# A nanobody against a Planctomycetota carboxypeptidase regulatory-like domain

The nanobody covered a patch of strands and flanking loops on its target, a carboxypeptidase regulatory-like domain-containing protein from Planctomycetota. The strands offered a mix of polar and aliphatic side chains, and the loops added exposed hydrophobic groups and several acids.

Target sequence: MPLRKLFFVTLLFVTLNGCSSRNPDWKETIPVTGVIHVDGEPAEGIHIKFHPKEGVDTDQTTETKAISDAEGKFTASTYELNDGAPVGEYTLTFEWLKLNPVSMQFGDDQLRGKYSKPDKSEHSVTVASGTPVDIGTIELKGKK

Starting nanobody: EVQLVESGGGLVQAGGSLRLSCVASGIGFGGGLNAWYRQPPGNERDWVATIYFGNTYYADSVKGRFTVSRDNAKNTLYLQMNSLEPEDTATYYCWDYFFAIWGQGTLVTVSS

Here is the predicted structure of the unmutated complex.
Amino acid sequence: MPLRKLFFVTLLFVTLNGCSSRNPDWKETIPVTGVIHVDGEPAEGIHIKFHPKEGVDTDQTTETKAISDAEGKFTASTYELNDGAPVGEYTLTFEWLKLNPVSMQFGDDQLRGKYSKPDKSEHSVTVASGTPVDIGTIELKGKK
Amino acid sequence: EVQLVESGGGLVQAGGSLRLSCVASGIGFGGGLNAWYRQPPGNERDWVATIYFGNTYYADSVKGRFTVSRDNAKNTLYLQMNSLEPEDTATYYCWDYFFAIWGQGTLVTVSS
């Protein structure tokens, strides 16, 4: 008796859904999310950079970053939007940048460099394989 | 990888309207800052409009005639162009700040 092709199509569909479309040369990335508050309020336009504590991987250099939305929420991106960060330990830096619509350039950091130095950062995150990270709310101070 | 693909260009009479679309393949636009630029024939690429989260900004030459918008659910950036003039003739490009990528462009020709 011939096998029903519906079962083969179902199996193929399941295997296709199990295959990643990501570039095989890319590092695994793990979802990382959080929320930024400045002076107790959600802050839009906070640029977040993830600095590897063990230094830059010169064999596969990556840059992991995010920008907070109107609710202060951010999701890390490395190769694609919201794909997360490679496994490792990071210090986080923050800059609050306002777009200058005439020049199309970002202005000075509204936090005046208070959170932009990785060697002075008190904010860190550990990213482990198979474990999405929710950093929670990060409280920054905008007033002197 | 994220790719930006513009569409909606074409030939239109002066005074007419067009709506351009820019679709971000994959899971969408990055960090909330997108723009339209245009390159008139034989000229440099000029800034047209920017959307940064909920805020919009326009070059003086298009203010009141063009509207930029973004539908995050559809991963699509729009440029509504009204009251078109022959000087609006250009290849229009979509841009994403976060990934630093451009679309391939869509040609708009405005005839007098």
């Amino acid at each position: 008796m011939p096998l029903r092709k519906l079962f083969f199509v179902t199996l193929l569909f399941v295997t296709l859904n199990g295959c990643s479309s990501r570039n095989p040369d890319w590092k695994e990335t793990i979802p990382v999310t959080g929320v930024i508050h400045v002076d107790g309020e959600p802050a839009e336009g906070i640029h977040i950079k993830f600095h590897p504590k063990e230094g830059v991987d010169t064999d596969q250099t990556t840059e992991t970053k995010a920008i907070s939305d109107a609710e202060g929420k951010f999701t890390a991106s490395t190769y694609e939007l919201n794909d997360g960060a490679p496994v490792g330990e990071y210090t986080l830096t923050f800059e609050w940048l306002k777009l200058n619509p005439v020049s199309m350039q970002f202005g000075d950091d509204q936090l005046r460099g208070k959170y932009s130095k990785p060697d002075k950062s008190e904010h860190s995150v550990t990213v482990a394989s198979g474990t999405p990270v929710d950093i929670g709310t990060i409280e920054l101070k905008g007033k002197k | 990888e994220v790719q930006l693909v513009e569409s909606g260009g074409g030939l239109v009479q002066a005074g007419g309207s067009l709506r351009l679309s820019c679709v971000a393949s994959g899971i969408g636009f990055g960090g909330g800052l997108n723009a339209w630029y245009r390159q008139p024939p034989g000229n440099e690429r000029d800034w047209v409009a920017t959307i940064y989260f909920g805020n919009t900004y326009y070059a003086d030459s298009v203010k009141g005639r063009f509207t930029v918008s973004r539908d995050n659910a559809k991963n699509t950036l729009y440029l509504q162009m009204n009251s078109l003039e022959p000087e609006d003739t250009a290849t229009y490009y979509c841009w994403d700040y976060f990934f630093a990528i451009w679309g391939q462009g869509t040609l708009v020709t405005v005839s007098s």

Residues are numbered sequentially along each chain, without an antibody numbering scheme. All structures and binding effects here were computed, and experiments might tell a different story. Each trial made substitutions in the baseline, the best nanobody up to that point.

## CDR3 and the central strands

Trial 1 combined p.Gly30Ser in CDR1 with p.Tyr97Glu in CDR3. Gly30 had grazed target Leu81, and Tyr97 had packed against target His47 and Phe106. Predicted binding was improved, and the pair entered the baseline. Ser30 brushed target Ile67 and Leu81, while Glu97 kept only Phe106. Binder Tyr57 gained target Met104, and binder Glu1 left target Trp26. The ring at 97 seemed dispensable, although neither substitution could be credited alone.

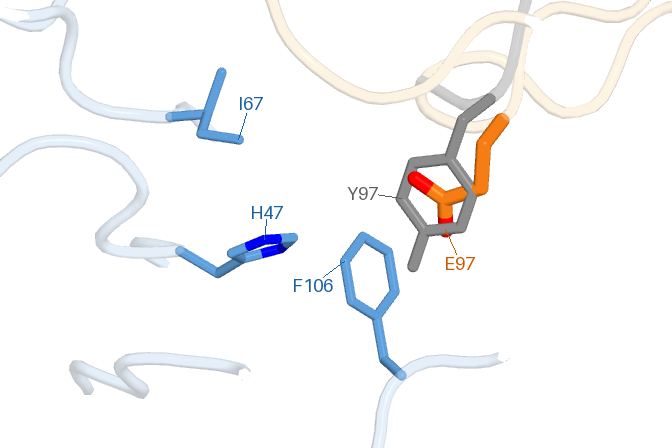
The p.Tyr97Glu site with target His47, Ile67 and Phe106, with the old side chain gray, the new one orange and target residues blue. These views use one predicted model apiece and draw its polar contacts as dashes; some don't hold up in repeat predictions, and the text doesn't count them.

Trial 2 introduced p.Glu97Met and p.Phe99Gln. Glu97 had rested on target Phe106, and Phe99 on target Glu80 and Leu81. By the model, this variant was far less likely to bind, and it could not be placed reliably. Losing the ring against Leu81 was a plausible cause, but the methionine may have contributed.

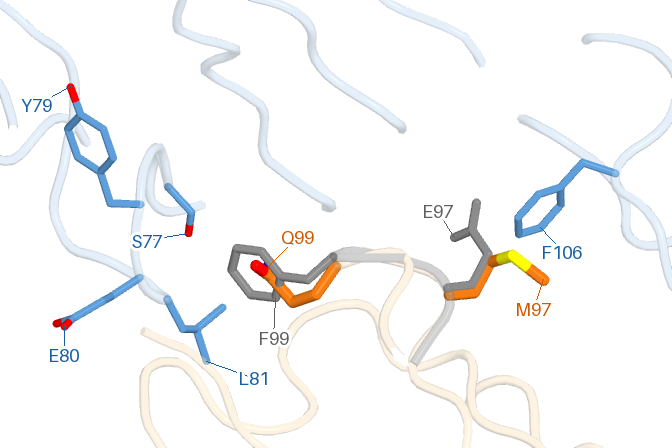
The p.Phe99Gln and p.Glu97Met variant laid onto the earlier pose, with target Glu80, Leu81 and Phe106.

In trial 3, p.Phe98Trp enlarged a residue that packed on target Lys65, Ala66, Ile67 and Ser77 and hydrogen-bonded through its backbone to Lys65. Predicted binding was sharply reduced. Tryptophan preserved the hydrogen bond and most of the packing but lost Ser77, suggesting that the bulkier indole sat poorly where a phenyl ring had fitted.

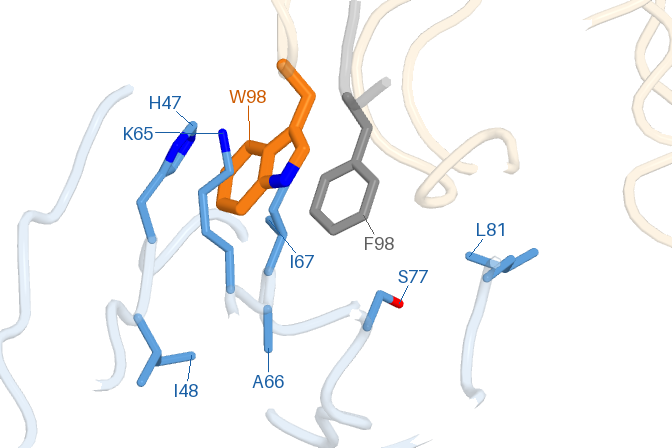
The p.Phe98Trp site with target Lys65, Ala66, Ile67 and Ser77.

## CDR1, CDR2 and the flanking loops

Trial 4 paired p.Ile27Tyr with p.Phe53Ile. Ile27 had only skimmed target Leu81, whereas Phe53 in CDR2 lay across target Glu44, Gly45 and Ile67. The result was expected to be a much weaker binder. Tyr27 lightly touched target Tyr79 and Glu80, and Ile53 exchanged Gly45 for Asp69. Binder Phe98 also lost target Ala66, and binder Phe99 lost Glu80 and Leu81. Either substitution could have unsettled CDR3.

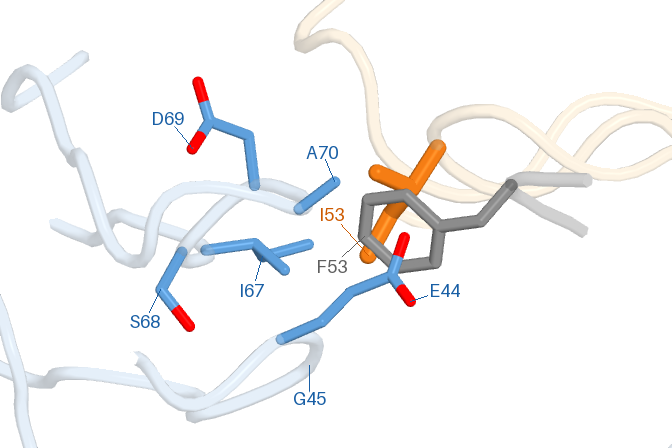
The p.Phe53Ile site with target Glu44, Gly45, Ile67 and Asp69.

Trial 5 made p.Leu33Tyr together with p.Glu97Tyr. Leu33 had packed on target Leu99 and Phe106, and Glu97 on that same phenylalanine. Predicted binding was reduced. Tyr33 kept both partners and hydrogen-bonded to the backbone of target Met104, while Tyr97 reached target His47, Ile67 and Phe106. The pose shifted, however, so the added contacts may have come at the expense of the overall fit.

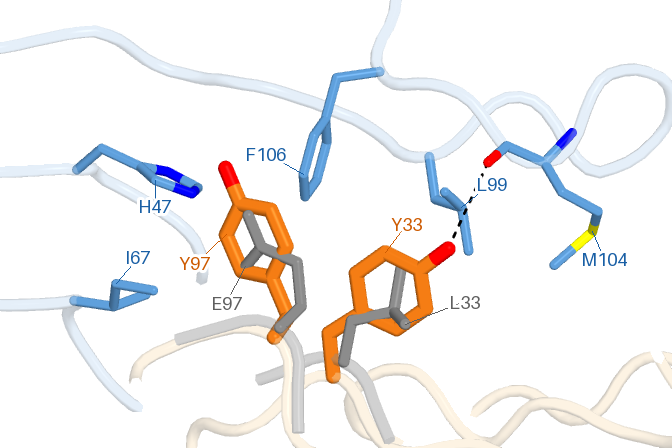
The p.Leu33Tyr and p.Glu97Tyr sites with target His47, Ile67, Leu99, Met104 and Phe106.

Trial 6 combined p.Leu33Tyr with p.Tyr52Asp, replacing two residues that both leaned on target Leu99 and Phe106. The model made binding far less likely and offered no dependable pose. Since Tyr33 had allowed a pose in trial 5, suspicion fell on Asp52, a short, charged side chain ill suited to covering a hydrophobic patch.

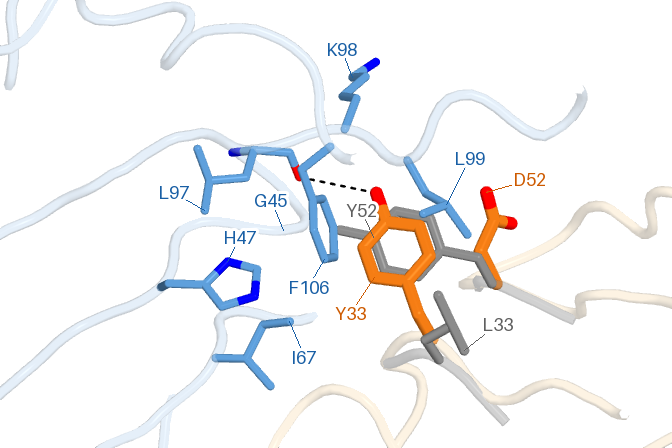
The p.Leu33Tyr and p.Tyr52Asp sites with target His47, Leu99 and Phe106.

In trial 7, p.Gly31Asp altered a CDR1 glycine with no consistent target contact. This variant was expected to be a stronger binder and became the baseline. Asp31 just reached target Asp69, and binder Tyr52 gained packing on target Ile67. A glancing contact between two acids hardly explained the gain; perhaps replacing glycine steadied the glycine-rich loop.

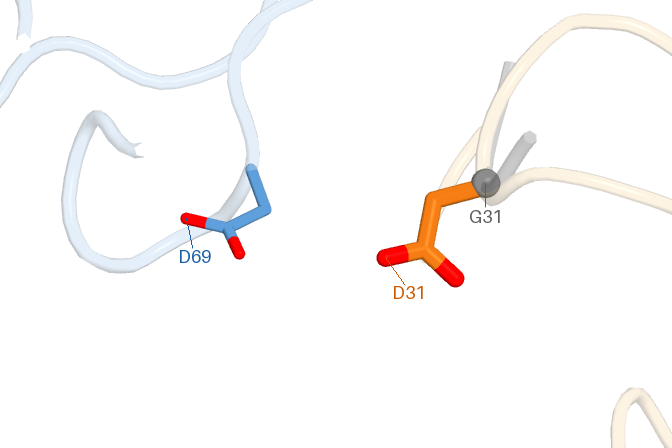
The p.Gly31Asp site with target Asp69.

Trial 8 tested p.Leu33Tyr alone, where leucine still packed on target Leu99 and Phe106. Predicted binding was essentially unchanged, and leucine stayed. Tyr33 retained that packing and again bonded to the target Met104 backbone, while binder Tyr52 bonded to the backbone of target Leu97. Such hydrogen bonds may only repay the cost of shedding water. This tolerance also pointed to Tyr97 and Asp52 as the likelier liabilities in trials 5 and 6, though the baseline had since changed.

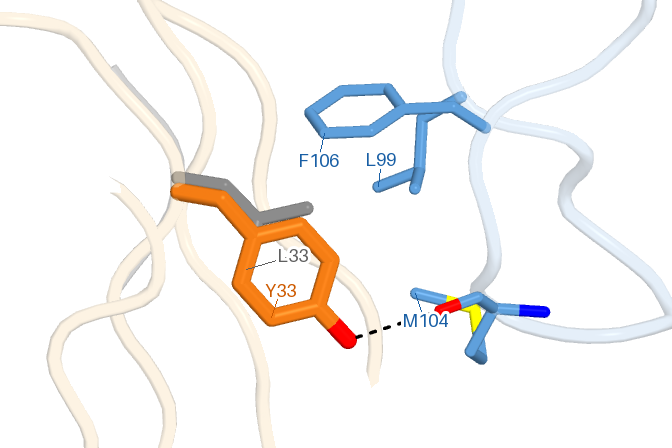
The p.Leu33Tyr site with target Leu99, Met104 and Phe106.

Trial 9 isolated p.Phe53Ile, removing the ring that covered target Glu44, Gly45 and Ile67. Predicted binding fell steeply. Isoleucine held only Glu44, and neighboring binder Tyr52 lost Ile67 as well. A flat ring can lie close over a glycine, which a branched side chain apparently could not do: Gly45 was lost in both Ile53 variants.

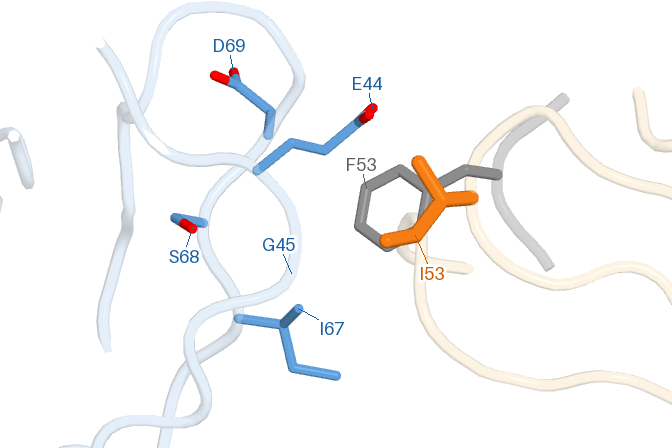
The p.Phe53Ile site with target Glu44, Gly45 and Ile67.

## The Leu81 loop and the interface rim

Trial 10 made p.Phe99Arg, at the ring packed against target Glu80 and Leu81. A much weaker binder was predicted. Despite the nearby acid, arginine merely brushed target Ser77, Tyr79, Glu80 and Leu81. Binder Tyr52 lost its Ile67 packing and a hydrogen bond it had by then to target His47, while binder Phe53 slid from target Gly45 toward Asp69. The ring at 99 probably helped seat the whole nanobody.

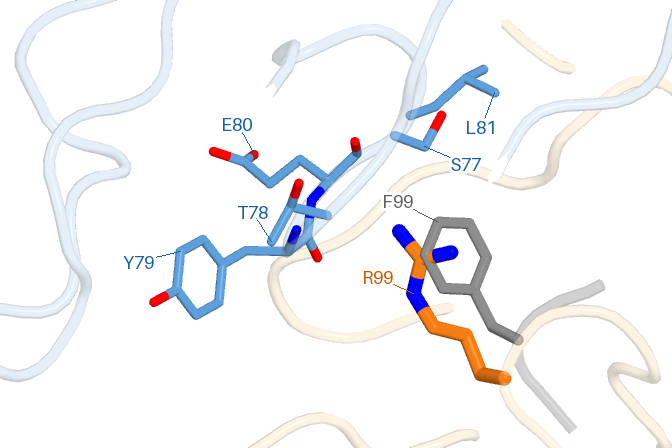
The p.Phe99Arg site with target Ser77, Tyr79, Glu80 and Leu81.

In trial 11, p.Phe53His and p.Phe98Gln replaced the rings that met target Ile67, Phe53 alongside Glu44 and Gly45, and Phe98 alongside Lys65, Ala66 and Ser77. The variant was much less likely to bind, by the model, and had no credible pose. Making both positions polar presumably removed too much hydrophobic cover, although their shares could not be separated.

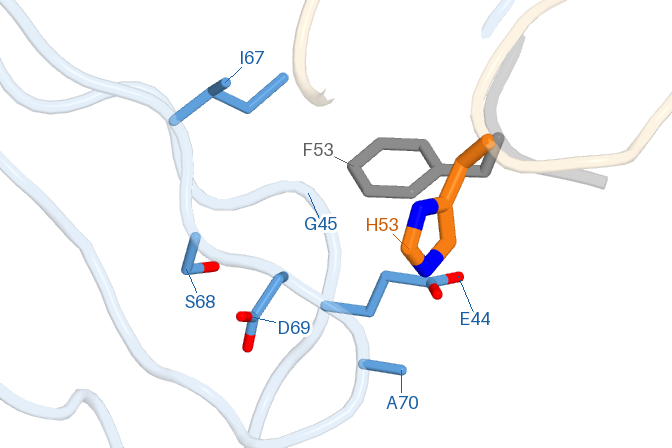
The p.Phe53His site, laid onto the earlier pose, with target Glu44, Gly45 and Ile67.

Trial 12 introduced p.Phe29Arg, where phenylalanine made only slight contact with target Leu81. Predicted binding was reduced. Arginine touched Leu81 just as lightly, so the contacts gave no explanation; the ring may have helped shape CDR1.

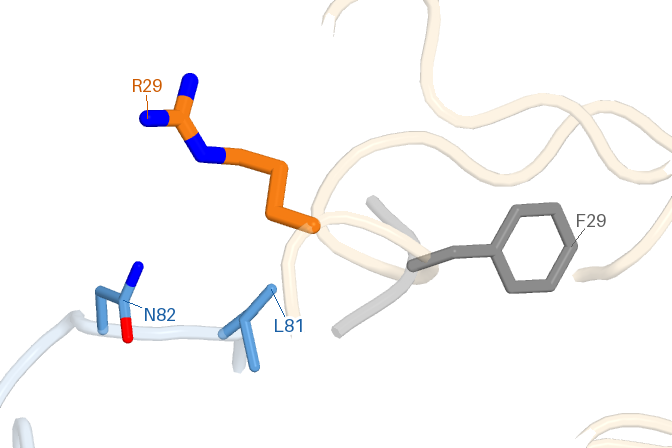
The p.Phe29Arg site with target Leu81 and Asn82.

Trial 13 made p.Gly54Ser at a CDR2 position with no persistent target partner. Predicted binding stayed about level, and glycine was retained. Serine found no partner either, consistent with a position outside the interface.

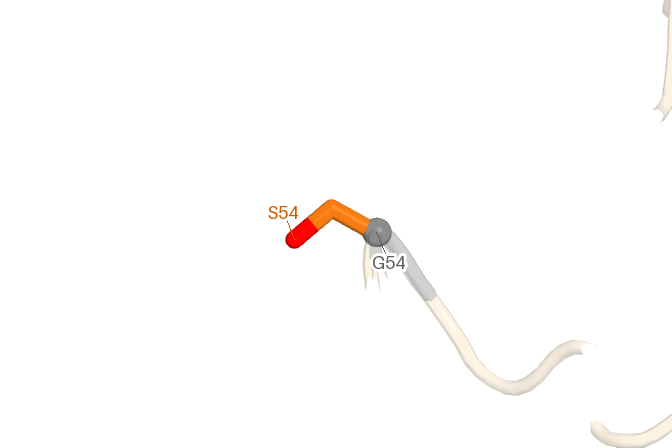
The p.Gly54Ser site, with no target residue near enough to draw.

In trial 14, p.Gly32Thr replaced a glycine that grazed target Ile67. The variant was expected to bind about as well as the baseline and was not adopted. Threonine likewise grazed Ile67. Binder Phe99 gained target Tyr79 while binder Tyr52 lost its hydrogen bond to target His47, changes that may have offset each other.

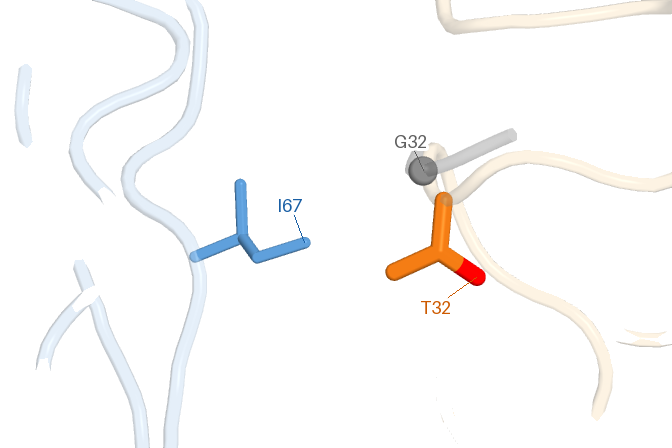
The p.Gly32Thr site with target Ile67.

Trial 15 combined p.Gly28Ala and p.Phe99Leu. Gly28 had lightly touched target Leu81, and Phe99 had packed on Glu80 and Leu81. Predicted binding was greatly reduced. In a shifted pose, Ala28 packed on target Glu80 and made backbone hydrogen bonds to Lys65 and Thr78, while binder Leu99 moved to target Glu63. Binder Ile27, Phe53 and Phe98 found new partners, but Phe53 lost target Glu44 and Gly45, and Tyr52 lost its bond to target His47. Leucine may have been too small to hold the original seat, though alanine could also have redirected CDR1.

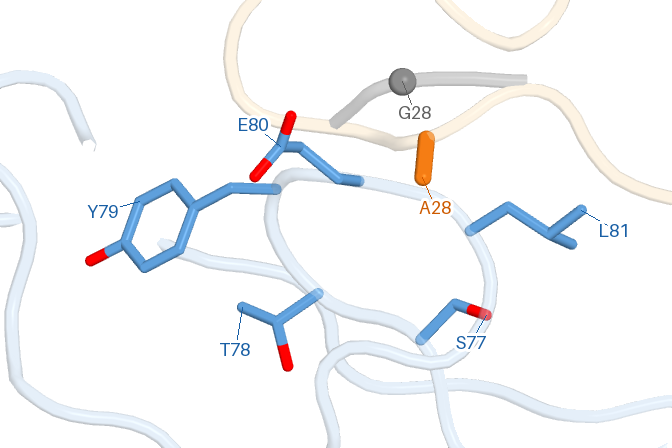
The p.Gly28Ala site, with the old binder laid onto the new pose, beside target Thr78, Glu80 and Leu81.

## The interface as a whole

The best design came from trial 7 and carried p.Gly30Ser, p.Gly31Asp and p.Tyr97Glu. It had a confidently modelled interface and was expected to be a far stronger binder than the starting nanobody.

Final nanobody: EVQLVESGGGLVQAGGSLRLSCVASGIGFSDGLNAWYRQPPGNERDWVATIYFGNTYYADSVKGRFTVSRDNAKNTLYLQMNSLEPEDTATYYCWDEFFAIWGQGTLVTVSS

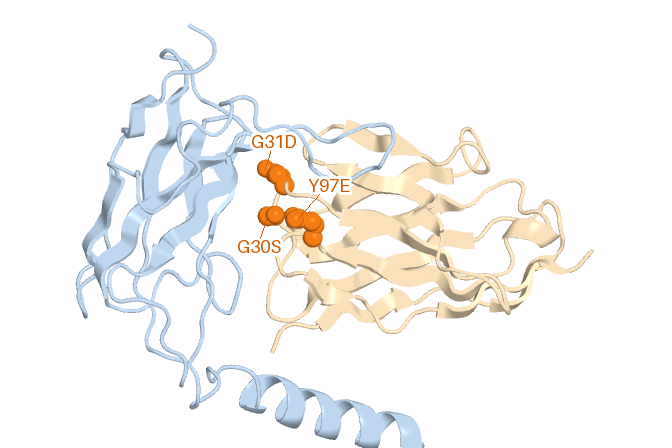
The final complex, with the target pale blue, the binder pale orange and side chains differing from the start as orange spheres.

The predictions favored phenylalanine at three binder positions: 53 over target Glu44, Gly45 and Ile67; 98 along the target's Lys65 to Ile67 strand, with its backbone hydrogen bond; and 99 against target Glu80 and Leu81. They also favored keeping binder Tyr52, which bonded to target His47 and packed on Ile67, Leu99 and Phe106, with leucine or tyrosine at binder 33 sharing the latter two. Binder Trp47, Thr50 and Tyr57 covered target Met104 but were never varied.

Around this core, the model preferred Asp31, and Ser30 with Glu97 as a pair, and it tolerated small polar side chains at 32 and 54. It disfavored isoleucine at 53, tryptophan at 98, arginine at 29 or 99 and, less certainly, aspartate at 52 or tyrosine at 97. Above all, the predictions favored keeping the aromatic core seated, and gave no reward for new contacts that came with a shifted pose.